The target is an Lpp-LpqN domain-containing protein, possibly just one domain of it.

Target sequence: MPTEEQLAYDLLRRTDYGRVATSMRALPFLAVARHVVVEGRILLRMHRGFGYHQACVGSVVAYGADNLSTETARDGQWTVQFVGMCETFTPTTRDLELFGPTPHYVDGDLFDPVYLRIDPQLAKVHTLTRAGDGASRALTPVGGPARCYSVSPSPP

Starting minibinder, the first reference: GPSLEEIVEGFEEIMEALTRQYEQQIEYVRNQPPSDDPNDEERKKKLKKALKRQYKREVRETIEEFFEDLREYEEEQEKKRRRQ

Predicted structure:
Amino acid sequence: MPTEEQLAYDLLRRTDYGRVATSMRALPFLAVARHVVVEGRILLRMHRGFGYHQACVGSVVAYGADNLSTETARDGQWTVQFVGMCETFTPTTRDLELFGPTPHYVDGDLFDPVYLRIDPQLAKVHTLTRAGDGASRALTPVGGPARCYSVSPSPP
Amino acid sequence: GPSLEEIVEGFEEIMEALTRQYEQQIEYVRNQPPSDDPNDEERKKKLKKALKRQYKREVRETIEEFFEDLREYEEEQEKKRRRQ
């Protein structure tokens, strides 16, 4: 039986892109990354020219992905979030194969990859249940608040 | 360029925000529910240590930027005195 952590990794593997949340001098940054999952680590590829990687390297970051834009998702709608230290690394040939091709241009500049690795220490999975589905499974409280429509992060 | 008062106020605001952020990050980690992972306490300890190191680094960088801003301010004032 998979743990919540293993489920989080399995769900993350179903997507190609996510968002890194970090800060530098208390200013928040949100950066898009291409990700792959290797041996309990999250590998990221970003465009170096945006400079967002500078806020990520040596920092504790959050990384998130979801299937909320996919109306016909096979296993329902979910979000996943990881928290851990982020560092640069040199990808292997196998890592590069997993990442697949890069975009050629970004904002008119050649794409210039930088590779980061997250070693997650926390992992959270949230599921969204449509009102009918949750009630039929007896997992959603009868007559409870409609807050089950929102994705909630783990409590602070 | 910015006035001296603006430089000092900006520095103070960033420093206060960094400290508040660090305190909130540490509290967030402390409030995570226990997990079945036997390494749960070690993971939290590692994360708190990383957050503290990150906070110390960001404080140092903010102080360095503050002194660079003061140096640039003084150079700008010297140029104004020479023109008068």

Every structure and outcome here is a computed prediction, not a laboratory measurement.

Q: What do the binder mutations A17V, Y28L, R43M and E61W do together?

A: The mutant is predicted to bind worse. In the reference, R43 in helix 2 forms a salt bridge with target E5 and rests against target Q121, while the other three only graze the target. Methionine cannot keep that charge pair, a plausible cost, but the mutant cannot be placed reliably and no single mutation can be blamed.

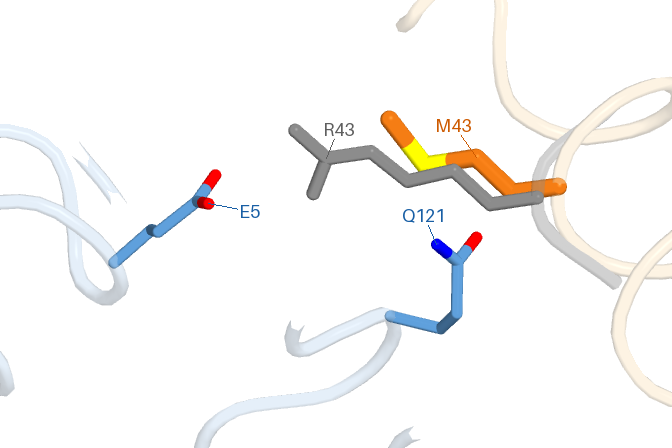
R43M beside target E5 and Q121, with the old side chain gray, the new one orange and target residues blue. Only one of the repeated predictions is pictured each time, with dashes for its possible hydrogen bonds; some don't hold up in repeat predictions, and the text doesn't count them.

Q: How about A50G with L51F, in helix 2?

A: Computed binding goes down. A50 lightly brushes target V60 and M85, and L51 lies against V60. Glycine may loosen the helix, or phenylalanine may fit poorly, but the mutant's position is too uncertain to tell.

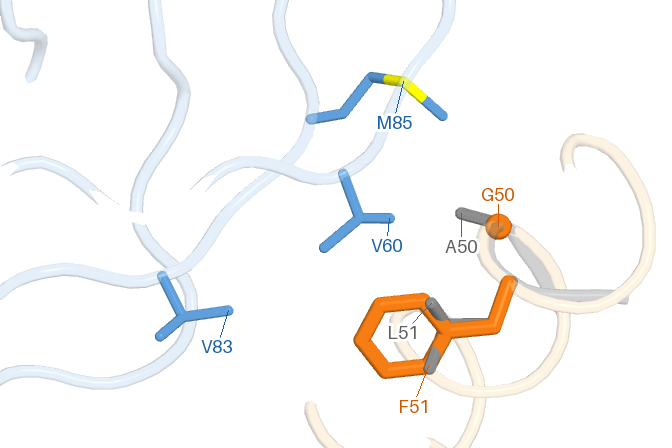
A50G and L51F overlaid on the reference pose, near target V60, V83 and M85.

Q: What follows from L18Y and R43Q?

A: The modelled interaction gets weaker, with no dependable placement. L18 in helix 1 sits against target loop residues R25 and A26, where tyrosine may be too bulky. Neutral glutamine also gives up the salt bridge to target E5.

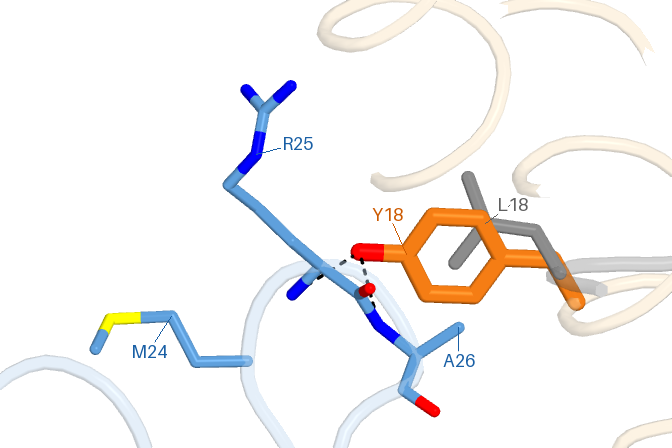
L18Y near target M24, R25 and A26.

Q: And D40M with E65D, both in helix 2?

A: This is a far better predicted binder, and it becomes the reference. D40 has no stable contact, whereas M40 reaches target L122, a natural hydrophobic partner. The shorter D65 keeps the salt bridge to target R25.

Binder E61 now pairs with R25 too, while E58 and R43 hydrogen-bond to the backbones of target R25 and Q121, respectively. These gains seem to outweigh the loss of K46's salt bridge to target D119 and L47's contacts with target V60 and V83. Neither mutation is tested alone.

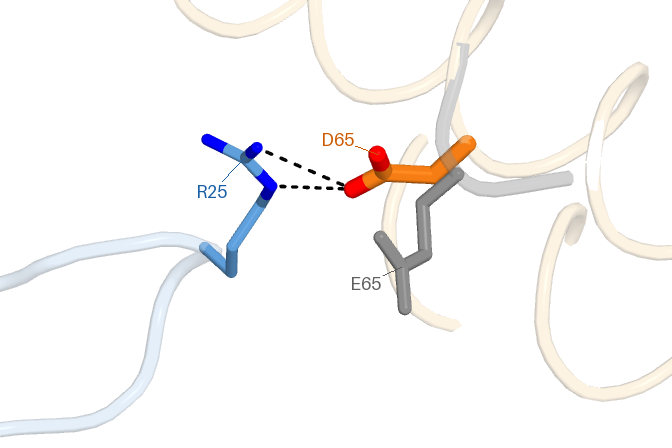
E65D beside target R25.

Q: What happens with L18W and M40W?

A: The pair is predicted to destabilize the complex greatly. L18 touches target R25 and A26, and M40 touches target L122. Large, rigid tryptophans may not fit either spot, though the model offers no trustworthy arrangement to inspect.

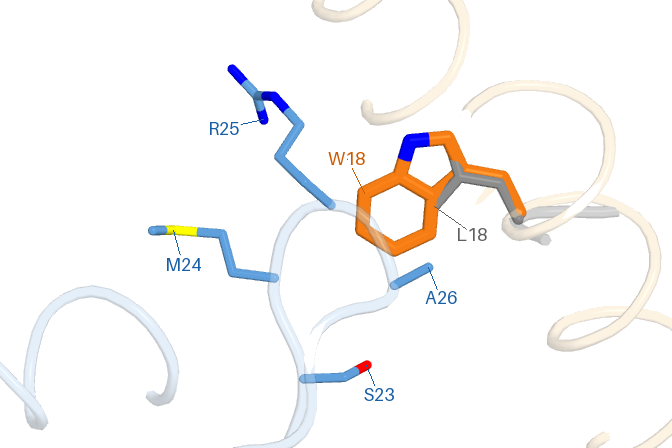
L18W overlaid on the reference pose, near target S23, M24, R25 and A26.

Q: What about A50G with L51Y?

A: The mutant is predicted to bind better and takes over as the reference. G50 largely withdraws from target M85, while Y51 keeps the contact with target V60. Binder Q21, Y28 and K46 settle against target A26, L122 and Q121, respectively, although R43 loses its backbone hydrogen bond.

Perhaps the binder seats differently. The earlier A50G and L51F mutant lacks D40M and E65D, so the contrast cannot be assigned to tyrosine's hydroxyl.

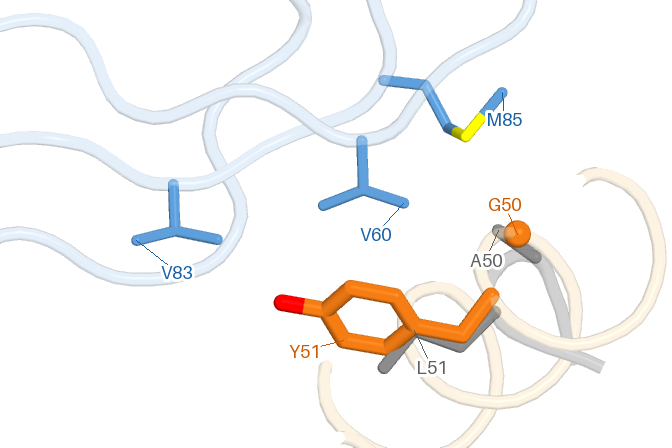
A50G and L51Y near target V60, V83 and M85.

Q: Where do L18V and E58M lead?

A: Computed binding drops sharply, despite a new salt bridge from binder R53 to target E87. V18 still touches target R25, and M58 in helix 2 still touches target M24. Methionine, however, cannot make E58's hydrogen bond to the R25 backbone, which may explain the loss.

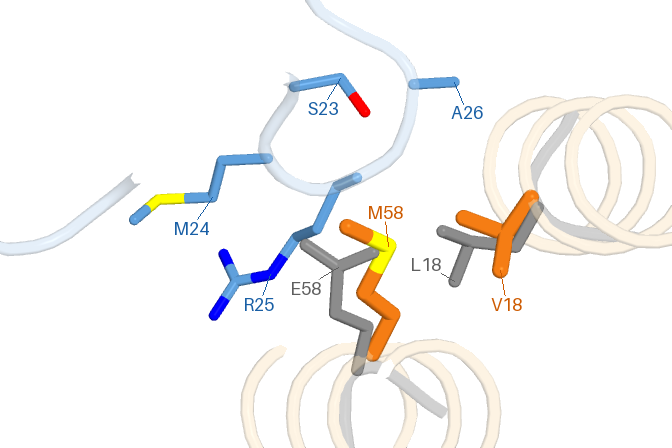
E58M and L18V near target S23, M24, R25 and A26.

Q: How do A17F and Y28T fare, both in helix 1?

A: They make a much poorer predicted binder. F17 gains fuller contact with target A26, but the small T28 loses tyrosine's contact with target L122. Binder L18 and Q21 also slip off target R25 and A26, respectively. The new ring may displace its neighbours while threonine leaves a hydrophobic surface uncovered.

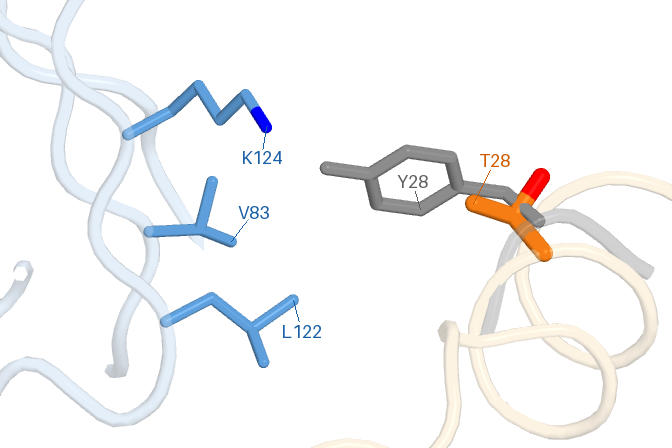
Y28T near target V83, L122 and K124.

Q: What if helix 2 takes R43Y, K46T, Y51P and E58Y?

A: The modelled interaction gets far weaker, and no convincing pose emerges. The original residues all touch the target: R43 at E5 and Q121, K46 at Q121, Y51 at V60, and E58 at M24 and R25. Three charges disappear, and proline may kink the helix.

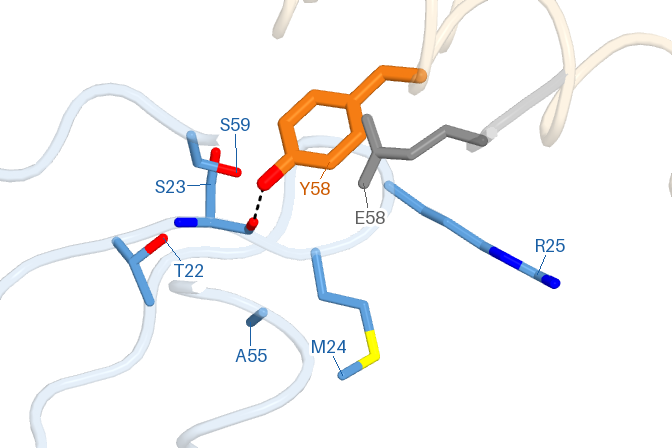
E58Y near target S23, M24, R25 and S59.

Q: What do D36Y and D37L do in the loop between the helices?

A: They are predicted to stabilize the complex, and both are carried forward. D36 has no lasting contact, but Y36 lies against target L122 and K124 and hydrogen-bonds to the backbone of target A123. L37 removes a negative charge close to target E5 and also meets L122.

Less repulsion and more hydrophobic burial are plausible reasons. Binder R43 also regains its bond to the target Q121 backbone, R53 pairs with target E87, and R57 bonds to the target V57 backbone.

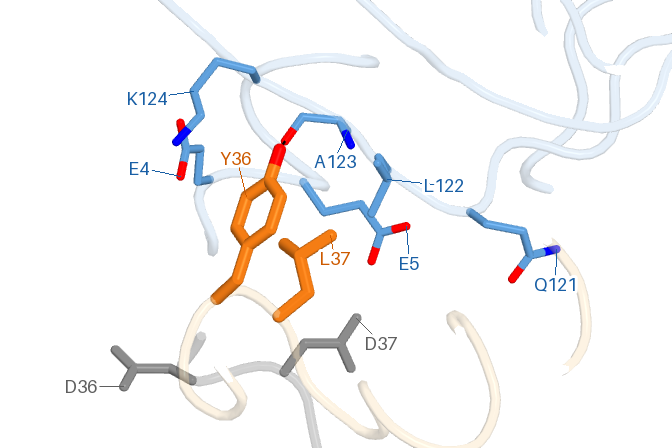
D36Y and D37L, with the old binder overlaid on the new pose, near target E5, L122, A123 and K124.

Q: What comes of Q21E and L47F?

A: The mutant is predicted to bind much worse, and its placement is unresolved. Q21 in helix 1 hydrogen-bonds to target S23 and touches A26, and glutamate lacks its amide donor. L47 in helix 2 nestles among target V83, Q121 and L122, where a ring may be crowded.

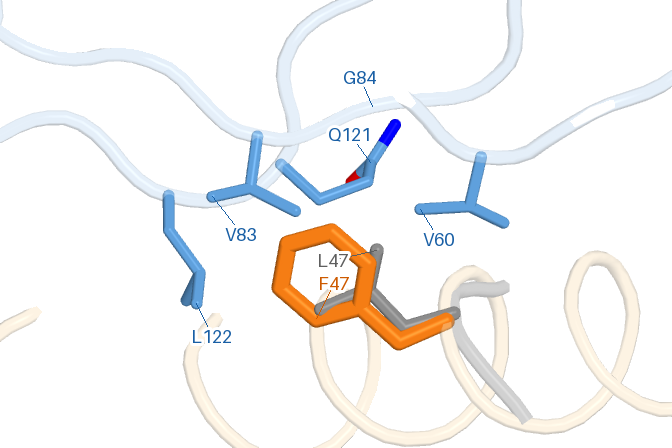
L47F overlaid on the reference pose, near target V83, Q121 and L122.

Q: And L47F with Y36T?

A: Computed binding falls steeply, leaving no reliable pose. Besides the possible crowding at binder position 47, threonine is probably too short to cover target L122 and K124 or reach the A123 backbone as Y36 does.

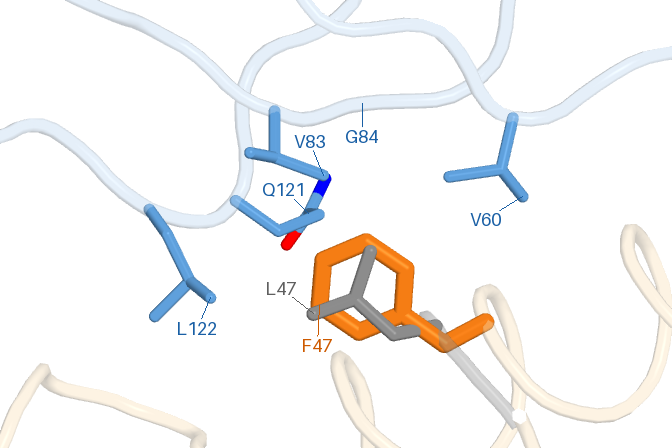
L47F near target V60, V83, Q121 and L122.

Q: How does R43L combine with Y51H?

A: The result is a far poorer predicted binder, which the model cannot place with assurance. Leucine can form neither R43's salt bridge to target E5 nor its side-chain bond to the Q121 backbone. Histidine offers target V60 a smaller, more polar ring.

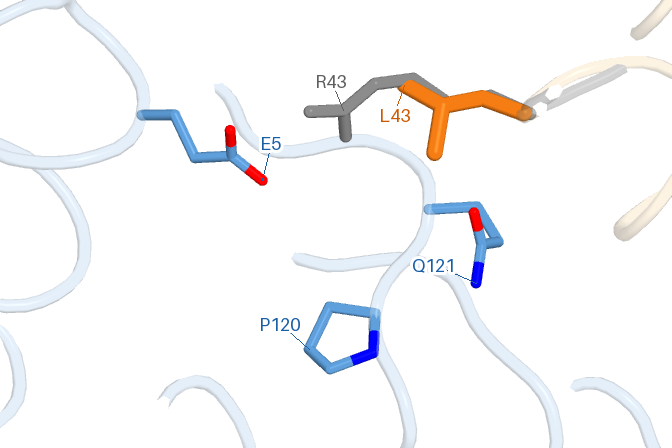
R43L overlaid on the reference pose, near target E5, P120 and Q121.

Q: What about L18P with L47F?

A: They are predicted to destabilize the complex severely, and the pose is uncertain. Proline may disrupt helix 1 where L18 meets target R25. L47F recurs in these losses, suggesting a poor fit beside target L122, but it always has a companion mutation.

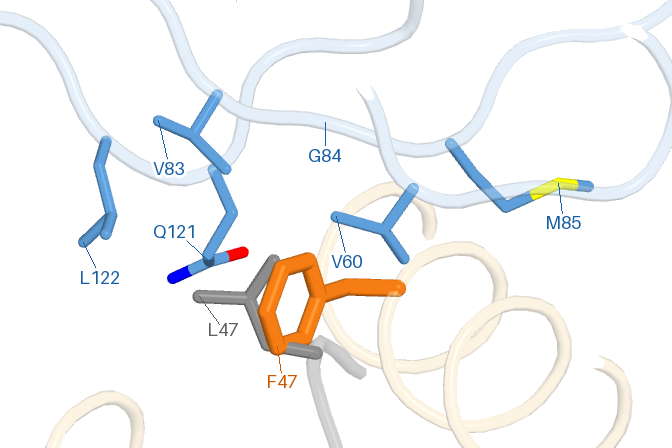
L47F near target V83, M85, Q121 and L122.

Q: What happens with R43M and L47I?

A: The modelled interaction becomes much weaker. M43 still touches target Q121 but loses both the E5 salt bridge and the backbone hydrogen bond. I47 trades target V83 for V60, keeping Q121 and L122. The binder loop shifts too, with Y36 leaving target L122 and A123 and touching T3. Arginine's polar bonds may help hold this end in position.

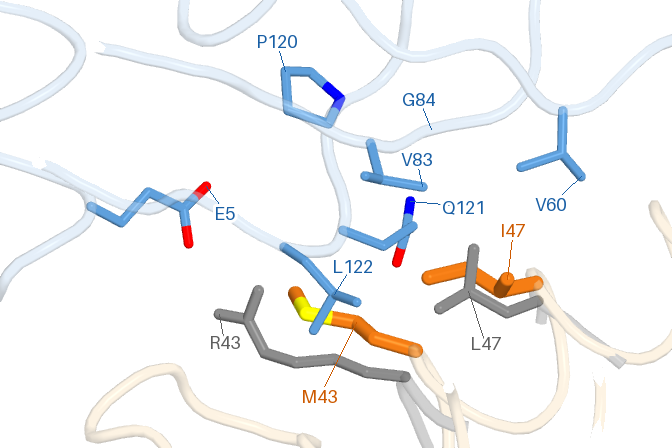
L47I and R43M near target E5, V60, V83, Q121 and L122.

Q: What do I14V, E27A, Y28F and F67Q do?

A: Computed binding goes up, making this mutant the reference. In helix 1, V14 still meets target R25 and F28 still meets target L122, so the hydroxyl appears dispensable. Positions 27, in helix 1, and 67, in helix 2, have no persistent target contact before or after. Binder L18 regains target A26, but the contacts explain little of the gain.

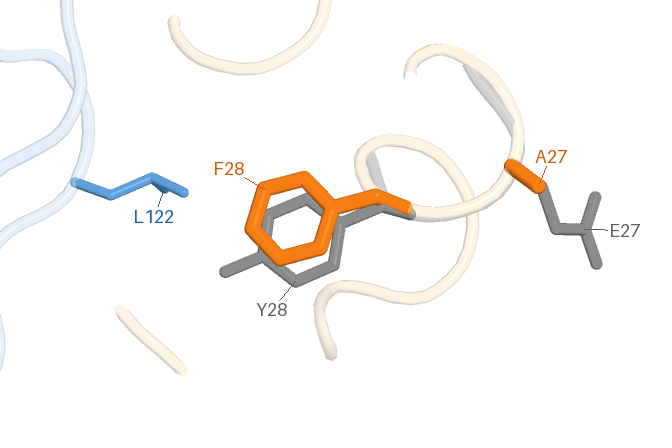
Y28F and E27A near target L122.

Q: How about Y36W with R43Q?

A: The mutant is predicted to bind far worse. W36 loses tyrosine's contacts with target L122, A123 and K124. Q43 stays against target Q121 but gives up the backbone bond and the E5 salt bridge. A new hydrogen bond from binder Q32 to target K124 apparently cannot compensate.

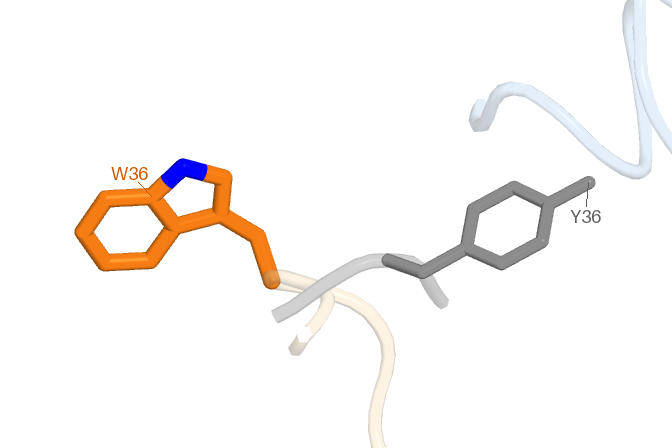
Y36W, with the old binder overlaid on the new pose and no target residue close enough to draw.

The best design overall carries D40M, E65D, A50G, L51Y, D36Y, D37L, I14V, E27A, Y28F and F67Q. It is predicted to bind far better than the start, with a confidently modelled interface.

Final sequence: GPSLEEIVEGFEEVMEALTRQYEQQIAFVRNQPPSYLPNMEERKKKLKKGYKRQYKREVRETIEDFQEDLREYEEEQEKKRRRQ

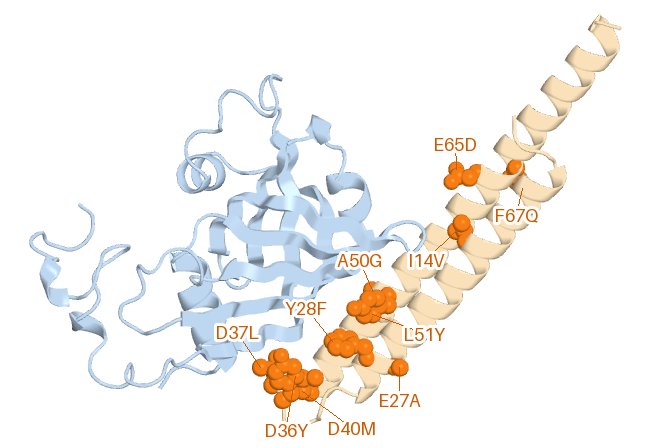
The final complex, with the target pale blue, the binder pale orange and side chains that differ from the start as orange spheres.

The predictions favor surrounding target L122 with hydrophobic side chains: binder F28, Y36, L37, M40 and L47. Beside them, R43 bridges to target E5 and bonds to the Q121 backbone. Along target G58, S59 and V60, binder Q54 and R57 supply hydrogen bonds and Y51 supplies a ring. Target R25 is met by acids at binder positions 58, 61 and 65 and by aliphatic V14 and L18, while binder Q21 bonds to target S23.

The predictions argue against an acid near target E5, replacing binder R43 or Y36, a small polar residue at 28, bulky rings at 18 or 47, and prolines within the helices. Because every mutant combines mutations, these preferences remain inferences.